# Fitting antibody loops to a helix-turn-helix surface

How does an antibody grip a surface where oily and polar groups lie side by side? That was the problem at this site on a helix-turn-helix domain protein from Bacteroidota. Leucine, valine and tyrosine offered carbon to bury, but among them sat glutamine, glutamate and threonine, whose polar groups are costly to take out of water.

The target sequence: MLFNLIGKSMAKREKVNLNRLRIVLAEKNKTNRWLAEQLGVTEGTVSKWATNTHQPTLETLYQISVLFKIDIHDLIESTLPKK

The starting antibody Fv: VH: QVQLVQSGAEVKKPGSSVKVSCKASGGSIVVFANSWVRQAPGQGLEWMGWILLLLGKTNYAQKFQGRVIITADESSNTAYMELNSLKSEDTAVYYCAKAVLLFPPGVSGYRVTPIDIWGQGTMVTVSS VL: DIVLTQTPLSLPVSLGDQASISCRSSQSLLGSDGDNELHWYLQKPGQSPKLLIYKASNRYSGVPDRFSGSGSGTDFTLKISRVEAEDLGVYFCSQTLNPERMTFGAGTKLELK

Predicted complex (target, then binder):
Amino acid sequence: MLFNLIGKSMAKREKVNLNRLRIVLAEKNKTNRWLAEQLGVTEGTVSKWATNTHQPTLETLYQISVLFKIDIHDLIESTLPKK
Amino acid sequence: QVQLVQSGAEVKKPGSSVKVSCKASGGSIVVFANSWVRQAPGQGLEWMGWILLLLGKTNYAQKFQGRVIITADESSNTAYMELNSLKSEDTAVYYCAKAVLLFPPGVSGYRVTPIDIWGQGTMVTVSS
Amino acid sequence: DIVLTQTPLSLPVSLGDQASISCRSSQSLLGSDGDNELHWYLQKPGQSPKLLIYKASNRYSGVPDRFSGSGSGTDFTLKISRVEAEDLGVYFCSQTLNPERMTFGAGTKLELK
């Protein structure tokens, strides 16, 4: 039991939602493919960003914010509880 | 889906200047490396420079430094290349072309993708 | 600037031949991330160049599998397993290792004997 608890925490990392790219893409009515074409990356890379499996760099988030004409903070999840 | 459409052919006299336009559709020039490449008749490709609007930066090939000015207008989604003090050896097809800035993790600074979309080309002829 | 030297400058072939084009770089194009920043283009007569191979060995979308790229560091090769008429034209290598200055090779003309 003890090894299993330690092993699970070490063997599988829980996915953390840090970016809001999926939400912003939906709000702008744009696909992963469209964004991949705009940024010169693969659709798979954008998919990993949108699922929060991987994170874009801060410079990439800046690039996306300029592309969509939104605040970079719209691309980042709030870490504070809502009222 | 990104397309680049250039202004029409021009005939110029030595000593004059030319300004070629490149209008983008299907994407925003803000995130591109808006690139210019020329090709003299029967010759190879010559990179002239690019403008990196996101970084507020312009890079020129050493050969063209001081004669070329690359600019862009975000509101019209159009890039421009101006070549001054034209000579007969500047007779060439001038291409605008798209690459994109990349900010991959673990890389100092930035990378640029290979050019993947080219305009149709603009023939500039310099003759007396 | 990074100099790219292509050989041969002219490559006469018959349709159905295998073709091989070399690009040699004046310095290593292997980036710190393990990618080689060497790319191949085809320019058919009267057309703009088109991307064929990026990062030494990756086929661009829509490029037939008879095209393959290989090499690392300073020595790179483009191969066409069976040349077709639509493959005729001029092949250029280019590098993007230096994000301040892109360069091209002089080109290799693939033409019928």

All structures and effects on binding came from computation, and none was measured. Numbering is sequential along each chain, and antibody residues carry their chain name, VH or VL.

At the start, the contacts all came from VH. CDR-H1 reached target Q38, Q63, V66 and L67, CDR-H2 lay against the helix bearing target Y62, and CDR-H3 spanned the regions around target L39 and T57.

## Trial 1: F to I at VH position 103

This variant was one to drop, predicted to bind worse than the start. In CDR-H3, VH F103 had rested against target E59 and Q63 while its backbone hydrogen-bonded to target T57. The variant could not be placed reliably, but a smaller, branched side chain may have been a poor substitute for the broad ring.

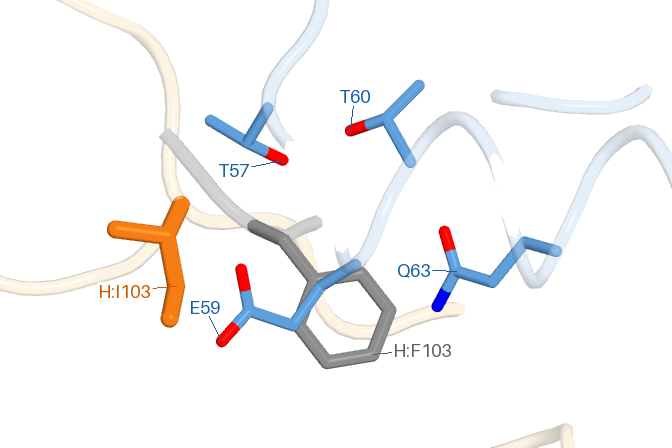
F to I at VH position 103, with the old side chain gray, the new one orange, and target T57, E59, T60 and Q63 blue. These views use one predicted model apiece and draw its polar contacts as dashes; a bond that most other predictions lack is treated as absent in the text.

## Trial 2: L to D at VH position 102

In the calculations, this replacement appeared to compromise binding. VH L102, in CDR-H3, had only grazed target L39, G40 and V41. No dependable pose emerged, though that uncharged stretch probably offered a carboxylate little in return for lost water.

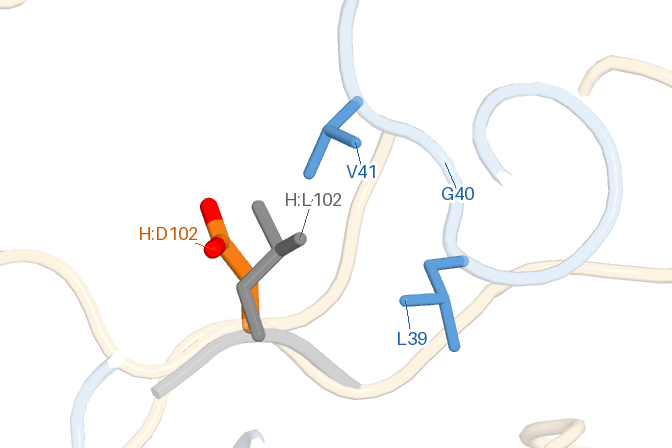
L to D at VH position 102, overlaid on the earlier pose beside target L39, G40 and V41.

## Trial 3: F to V at VH position 32 and F to L at VH position 103

Modeling suggested that, with these replacements, the antibody lost affinity. VH F32 in CDR-H1 had brushed target Q38, while VH F103 had covered target E59 and Q63. Both rings went at once and the resulting geometry was uncertain, so neither loss could be singled out.

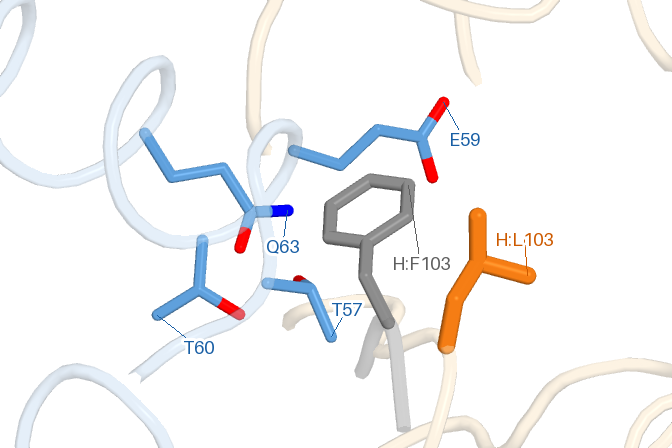
F to L at VH position 103, with target T57, E59, T60 and Q63.

## Trial 4: V to L at VH position 100 and F to V at VH position 103

Taken together, these replacements were predicted to disfavor binding. VH V100 in CDR-H3 had sat against target L39 and G40. Leucine lengthened that side chain, while valine removed the ring facing target E59 and Q63. The new contacts were unresolved, and either change could have contributed.

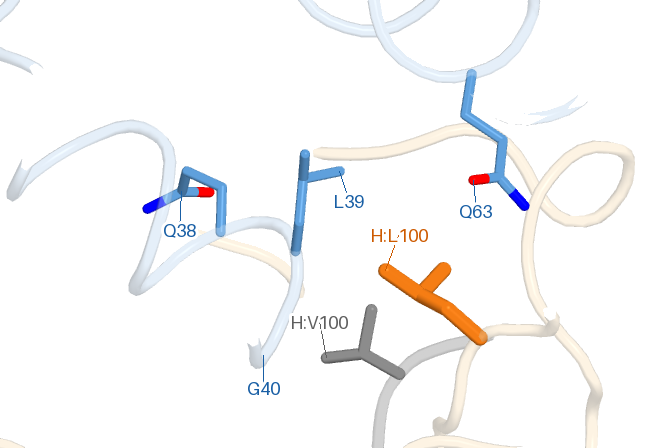
V to L at VH position 100, with target Q38, L39, G40 and Q63.

## Trial 5: L to R at VH position 102

Arginine appeared to impair modeled binding, and its placement was unclear. Charges of both signs had now fared worse than leucine, suggesting that even light contact with target L39, G40 and V41 suited an uncharged residue.

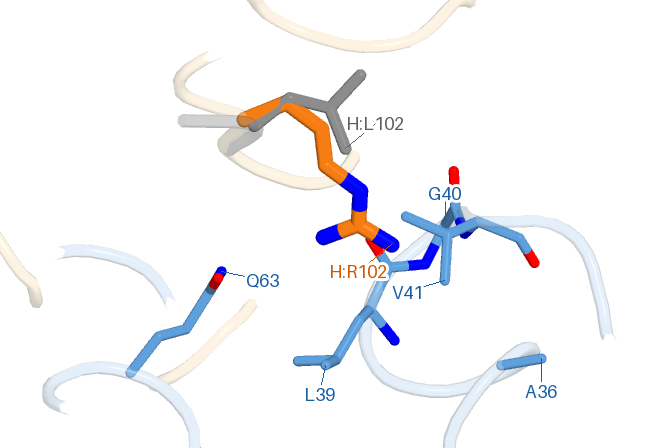
L to R at VH position 102, overlaid on the earlier pose near target L39, G40 and V41.

## Trial 6: G to S at VH position 26

Against the best design so far, still the start, this variant lost on predicted affinity. VH G26 in CDR-H1 had hydrogen-bonded to target Q38 through its backbone. Serine could in principle do likewise, and without a trustworthy pose the loss went unexplained.

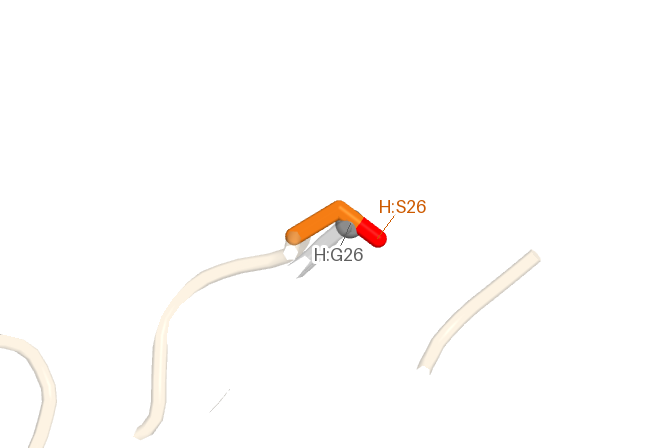
G to S at VH position 26, overlaid on the earlier pose.

## Trial 7: V to I at VH position 31

This variant was a keeper, predicted to bind better. In CDR-H1, valine had touched target Q63 and L67. Isoleucine preserved those contacts and also reached target Q38, although that contact did not persist in later models. Its extra carbon plausibly filled the space better while keeping valine's branching. VH I31 was carried forward.

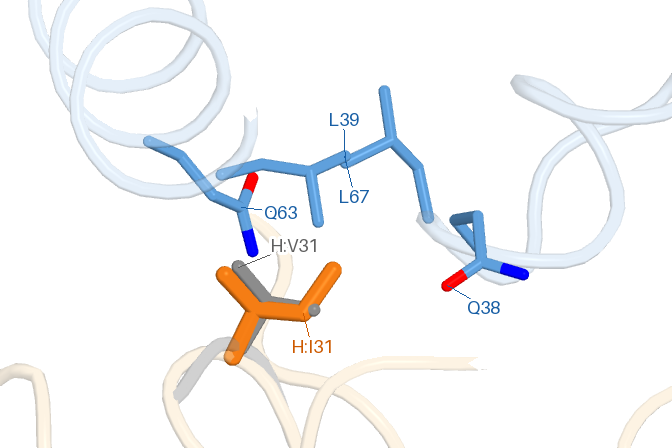
V to I at VH position 31, with target Q38, L39, Q63 and L67.

## Trial 8: L to N at VH position 54

By the calculations, asparagine appeared to weaken binding. VH L54 in CDR-H2 had nestled against target Y62, Q63 and V66. Asparagine traded that packing for hydrogen bonds, to target Q63 and, through its backbone, to target Y62.

Elsewhere, VH I31 lost target Q63 and picked up V66, while VH V2 gained packing and a backbone hydrogen bond with target E37. The new bonds apparently did not repay the lost nonpolar contact, perhaps because water could already satisfy those polar groups.

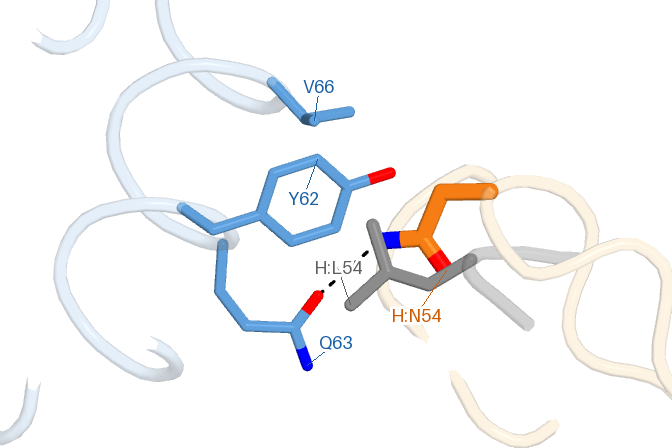
L to N at VH position 54, with target Y62, Q63 and V66.

## Trial 9: V to I at VH position 100

Modeling suggested that the antibody gained affinity with this replacement. Both valine and isoleucine leaned on target L39, so no new partner explained the gain. A snugger fit against that leucine was one possibility. VH I100 joined VH I31 in the best design so far.

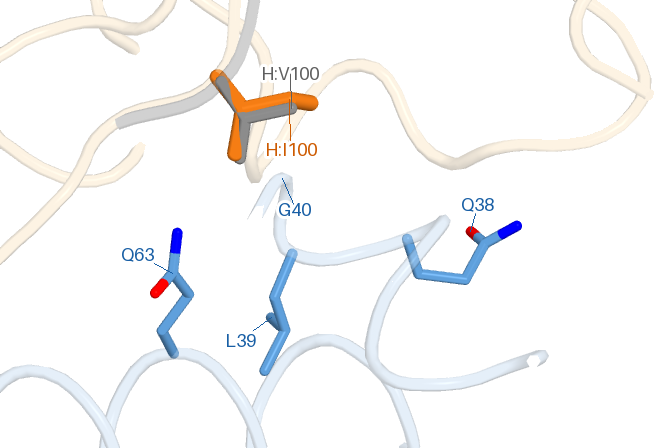
V to I at VH position 100, with target Q38, L39, G40 and Q63.

## Trial 10: L to Y at VH position 54 and I to Q at VH position 100

As a pair, these replacements were predicted to disfavor binding strongly. Tyrosine brought a bulky ring where leucine had met target Y62, Q63 and V66, and glutamine brought an amide where isoleucine had met target L39. Crowding or misplaced polarity might have been responsible, but no reliable structure distinguished them.

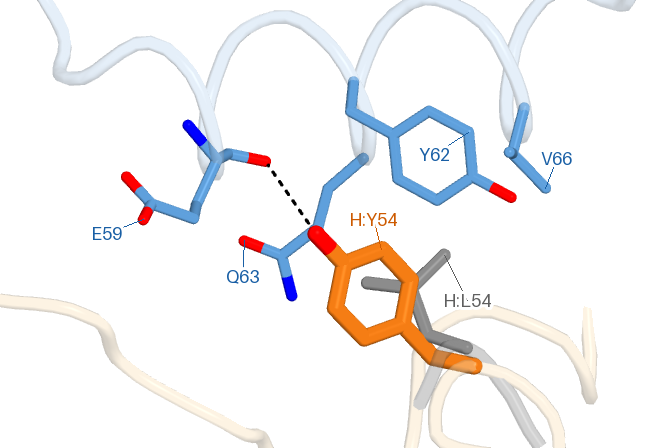
L to Y at VH position 54, with target E59, Y62, Q63 and V66.

## Trial 11: L to N at VH position 101 and P to Y at VH position 104

These CDR-H3 replacements appeared to impair computed binding severely. The backbone of VH L101 had hydrogen-bonded to target Q63, and VH P104 had skimmed target T57. The variant's pose was uncertain. Losing leucine's nonpolar bulk or proline's rigidity may have unsettled the loop.

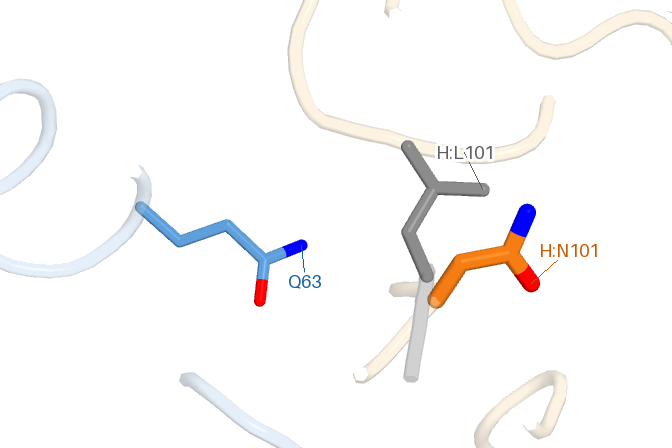
L to N at VH position 101, with target Q63.

## Trial 12: I to N at VH position 31 and F to K at VH position 103

Against the best design so far, this variant lost heavily on predicted affinity. Polar side chains replaced the nonpolar ones that had covered target E59, Q63 and L67. Lysine might seem a natural partner for target E59, but no credible pose supported a salt bridge, and the two effects could not be separated.

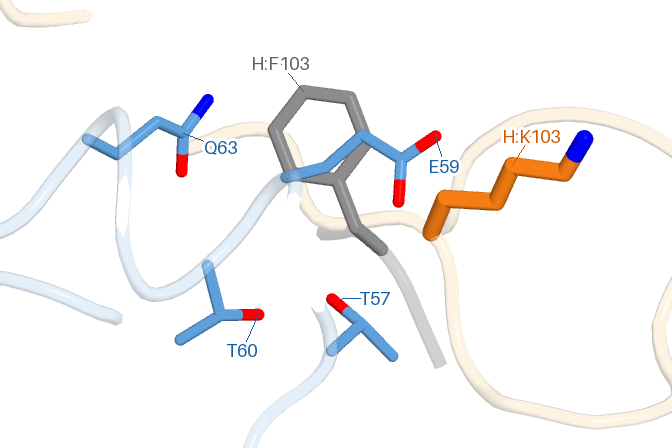
F to K at VH position 103, with target T57, E59, T60 and Q63.

## Trial 13: L to Q at VH position 54 and P to Y at VH position 104

This variant was dropped, with far worse predicted binding and no settled pose. It gave up the leucine against target Y62, Q63 and V66 and the proline near target T57. Both variants containing VH Y104 had now fared very poorly, but neither tested it alone.

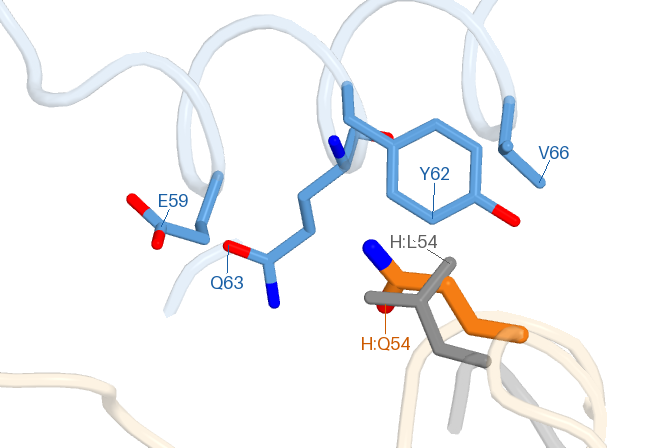
L to Q at VH position 54, overlaid on the earlier pose with target E59, Y62, Q63 and V66.

## Trial 14: L to I at VH position 52

In the calculations, this replacement appeared to compromise binding greatly. Neither side chain at this CDR-H2 position made lasting contact with the target, yet VH I31 lost its hold on target L67. Moving the branch point may have disturbed how CDR-H2 supported neighboring CDR-H1.

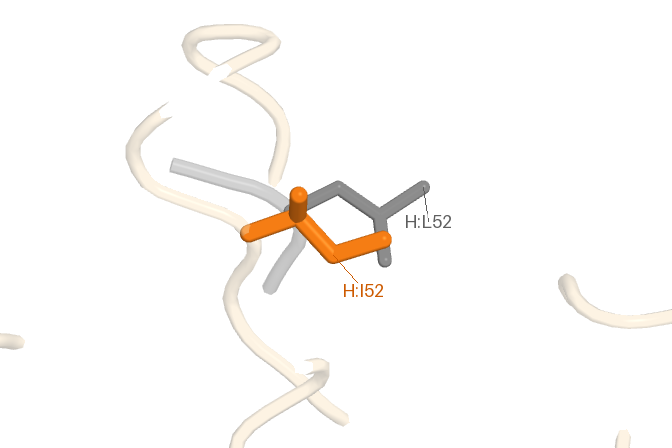
L to I at VH position 52.

## Trial 15: G to N at VH position 26 and V to M at VH position 30

Modeling suggested that the antibody roughly retained its affinity. In CDR-H1, VH N26 kept the backbone hydrogen bond to target Q38, and VH M30 lay against target V66 as valine had. Glycine therefore seemed dispensable, at least in this pairing, despite the earlier result with serine. Neither replacement was carried forward.

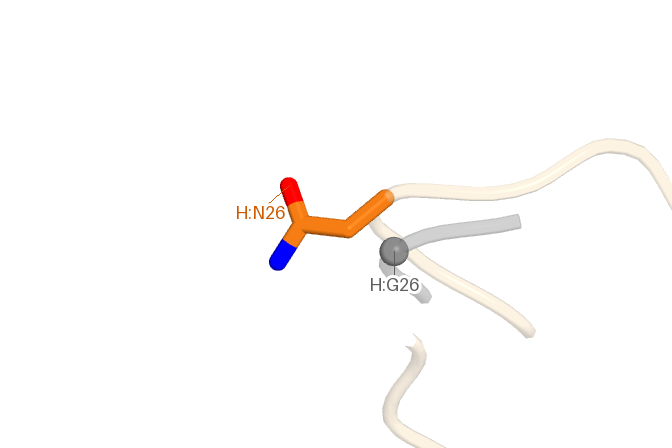
G to N at VH position 26.

## Trial 16: L to M at VH position 54 and S to P at VH position 108

Taken together, these replacements were predicted to favor binding. Methionine kept leucine's contacts with target Y62 and Q63 but exchanged V66 for E59, its flexible chain perhaps following the helix more closely. VH position 108 had no consistent target contact before or after, though proline might have stiffened CDR-H3. Both were kept, and the credit could not be divided.

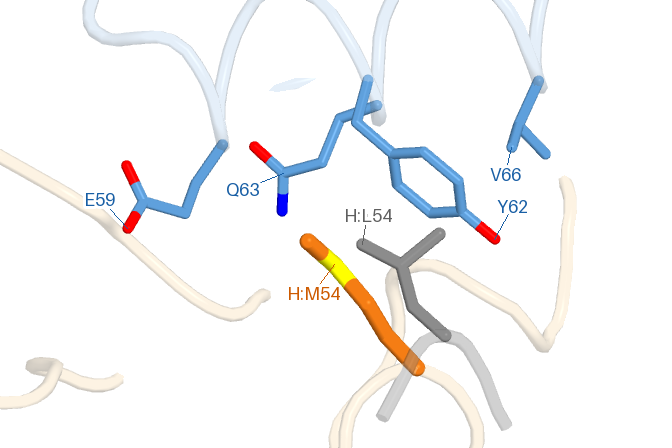
L to M at VH position 54, with target E59, Y62, Q63 and V66.

## Trial 17: I to V at VH positions 31 and 100

Restoring both valines appeared to impair modeled binding sharply. VH I31 had pressed against target Q63 and L67, and VH I100 against target L39. The shortened variant could not be positioned with confidence, but the loss agreed with the separate gains from each isoleucine, and both stayed.

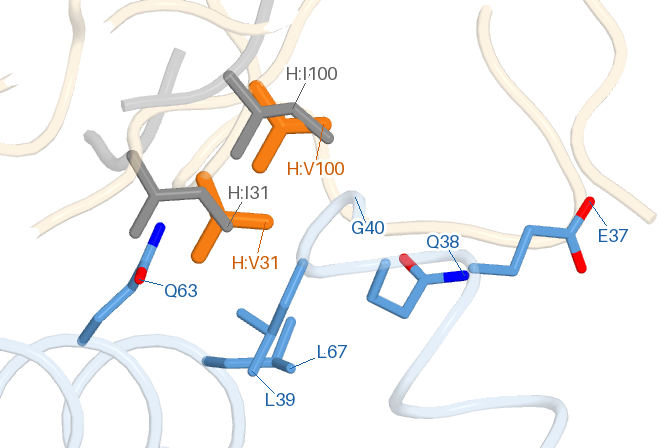
I to V at VH positions 31 and 100, with target E37, Q38, L39, G40, Q63 and L67.

## The final design

The best design overall came from trial 16 and carried VH I31, M54, I100 and P108. It was predicted to bind far better than the start, with moderate confidence in its modeled interface.

Its sequence: VH: QVQLVQSGAEVKKPGSSVKVSCKASGGSIVIFANSWVRQAPGQGLEWMGWILLMLGKTNYAQKFQGRVIITADESSNTAYMELNSLKSEDTAVYYCAKAILLFPPGVPGYRVTPIDIWGQGTMVTVSS VL: DIVLTQTPLSLPVSLGDQASISCRSSQSLLGSDGDNELHWYLQKPGQSPKLLIYKASNRYSGVPDRFSGSGSGTDFTLKISRVEAEDLGVYFCSQTLNPERMTFGAGTKLELK

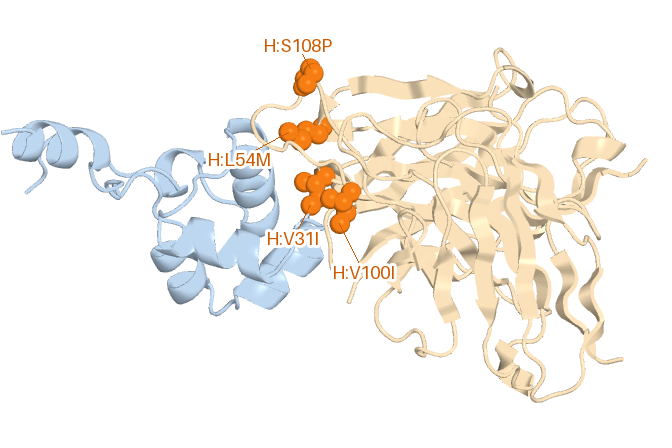
The final complex, with the target pale blue, the antibody pale orange, and side chains that differ from the start as orange spheres.

## What this target wanted from a binder

The predictions favored nonpolar side chains, even against the target's polar residues: isoleucine at VH 31 on target Q63 and L67, isoleucine at VH 100 on target L39, and phenylalanine at VH 103 on target E59 and Q63. Beside target Y62, they favored leucine or methionine at VH 54, the latter tested only with VH P108. VH V30 on target V66 and VH P105 on target T57 completed the packing, while the backbones of VH G26, L101 and F103 hydrogen-bonded to target Q38, Q63 and T57, respectively.

The predictions argued against charge at VH 102, losing the ring at VH 103, trading packing for an amide at VH 54, and shortening the isoleucines. They also disfavored serine at VH 26 and isoleucine at VH 52, so even modest replacements, including one away from the target surface, called for care.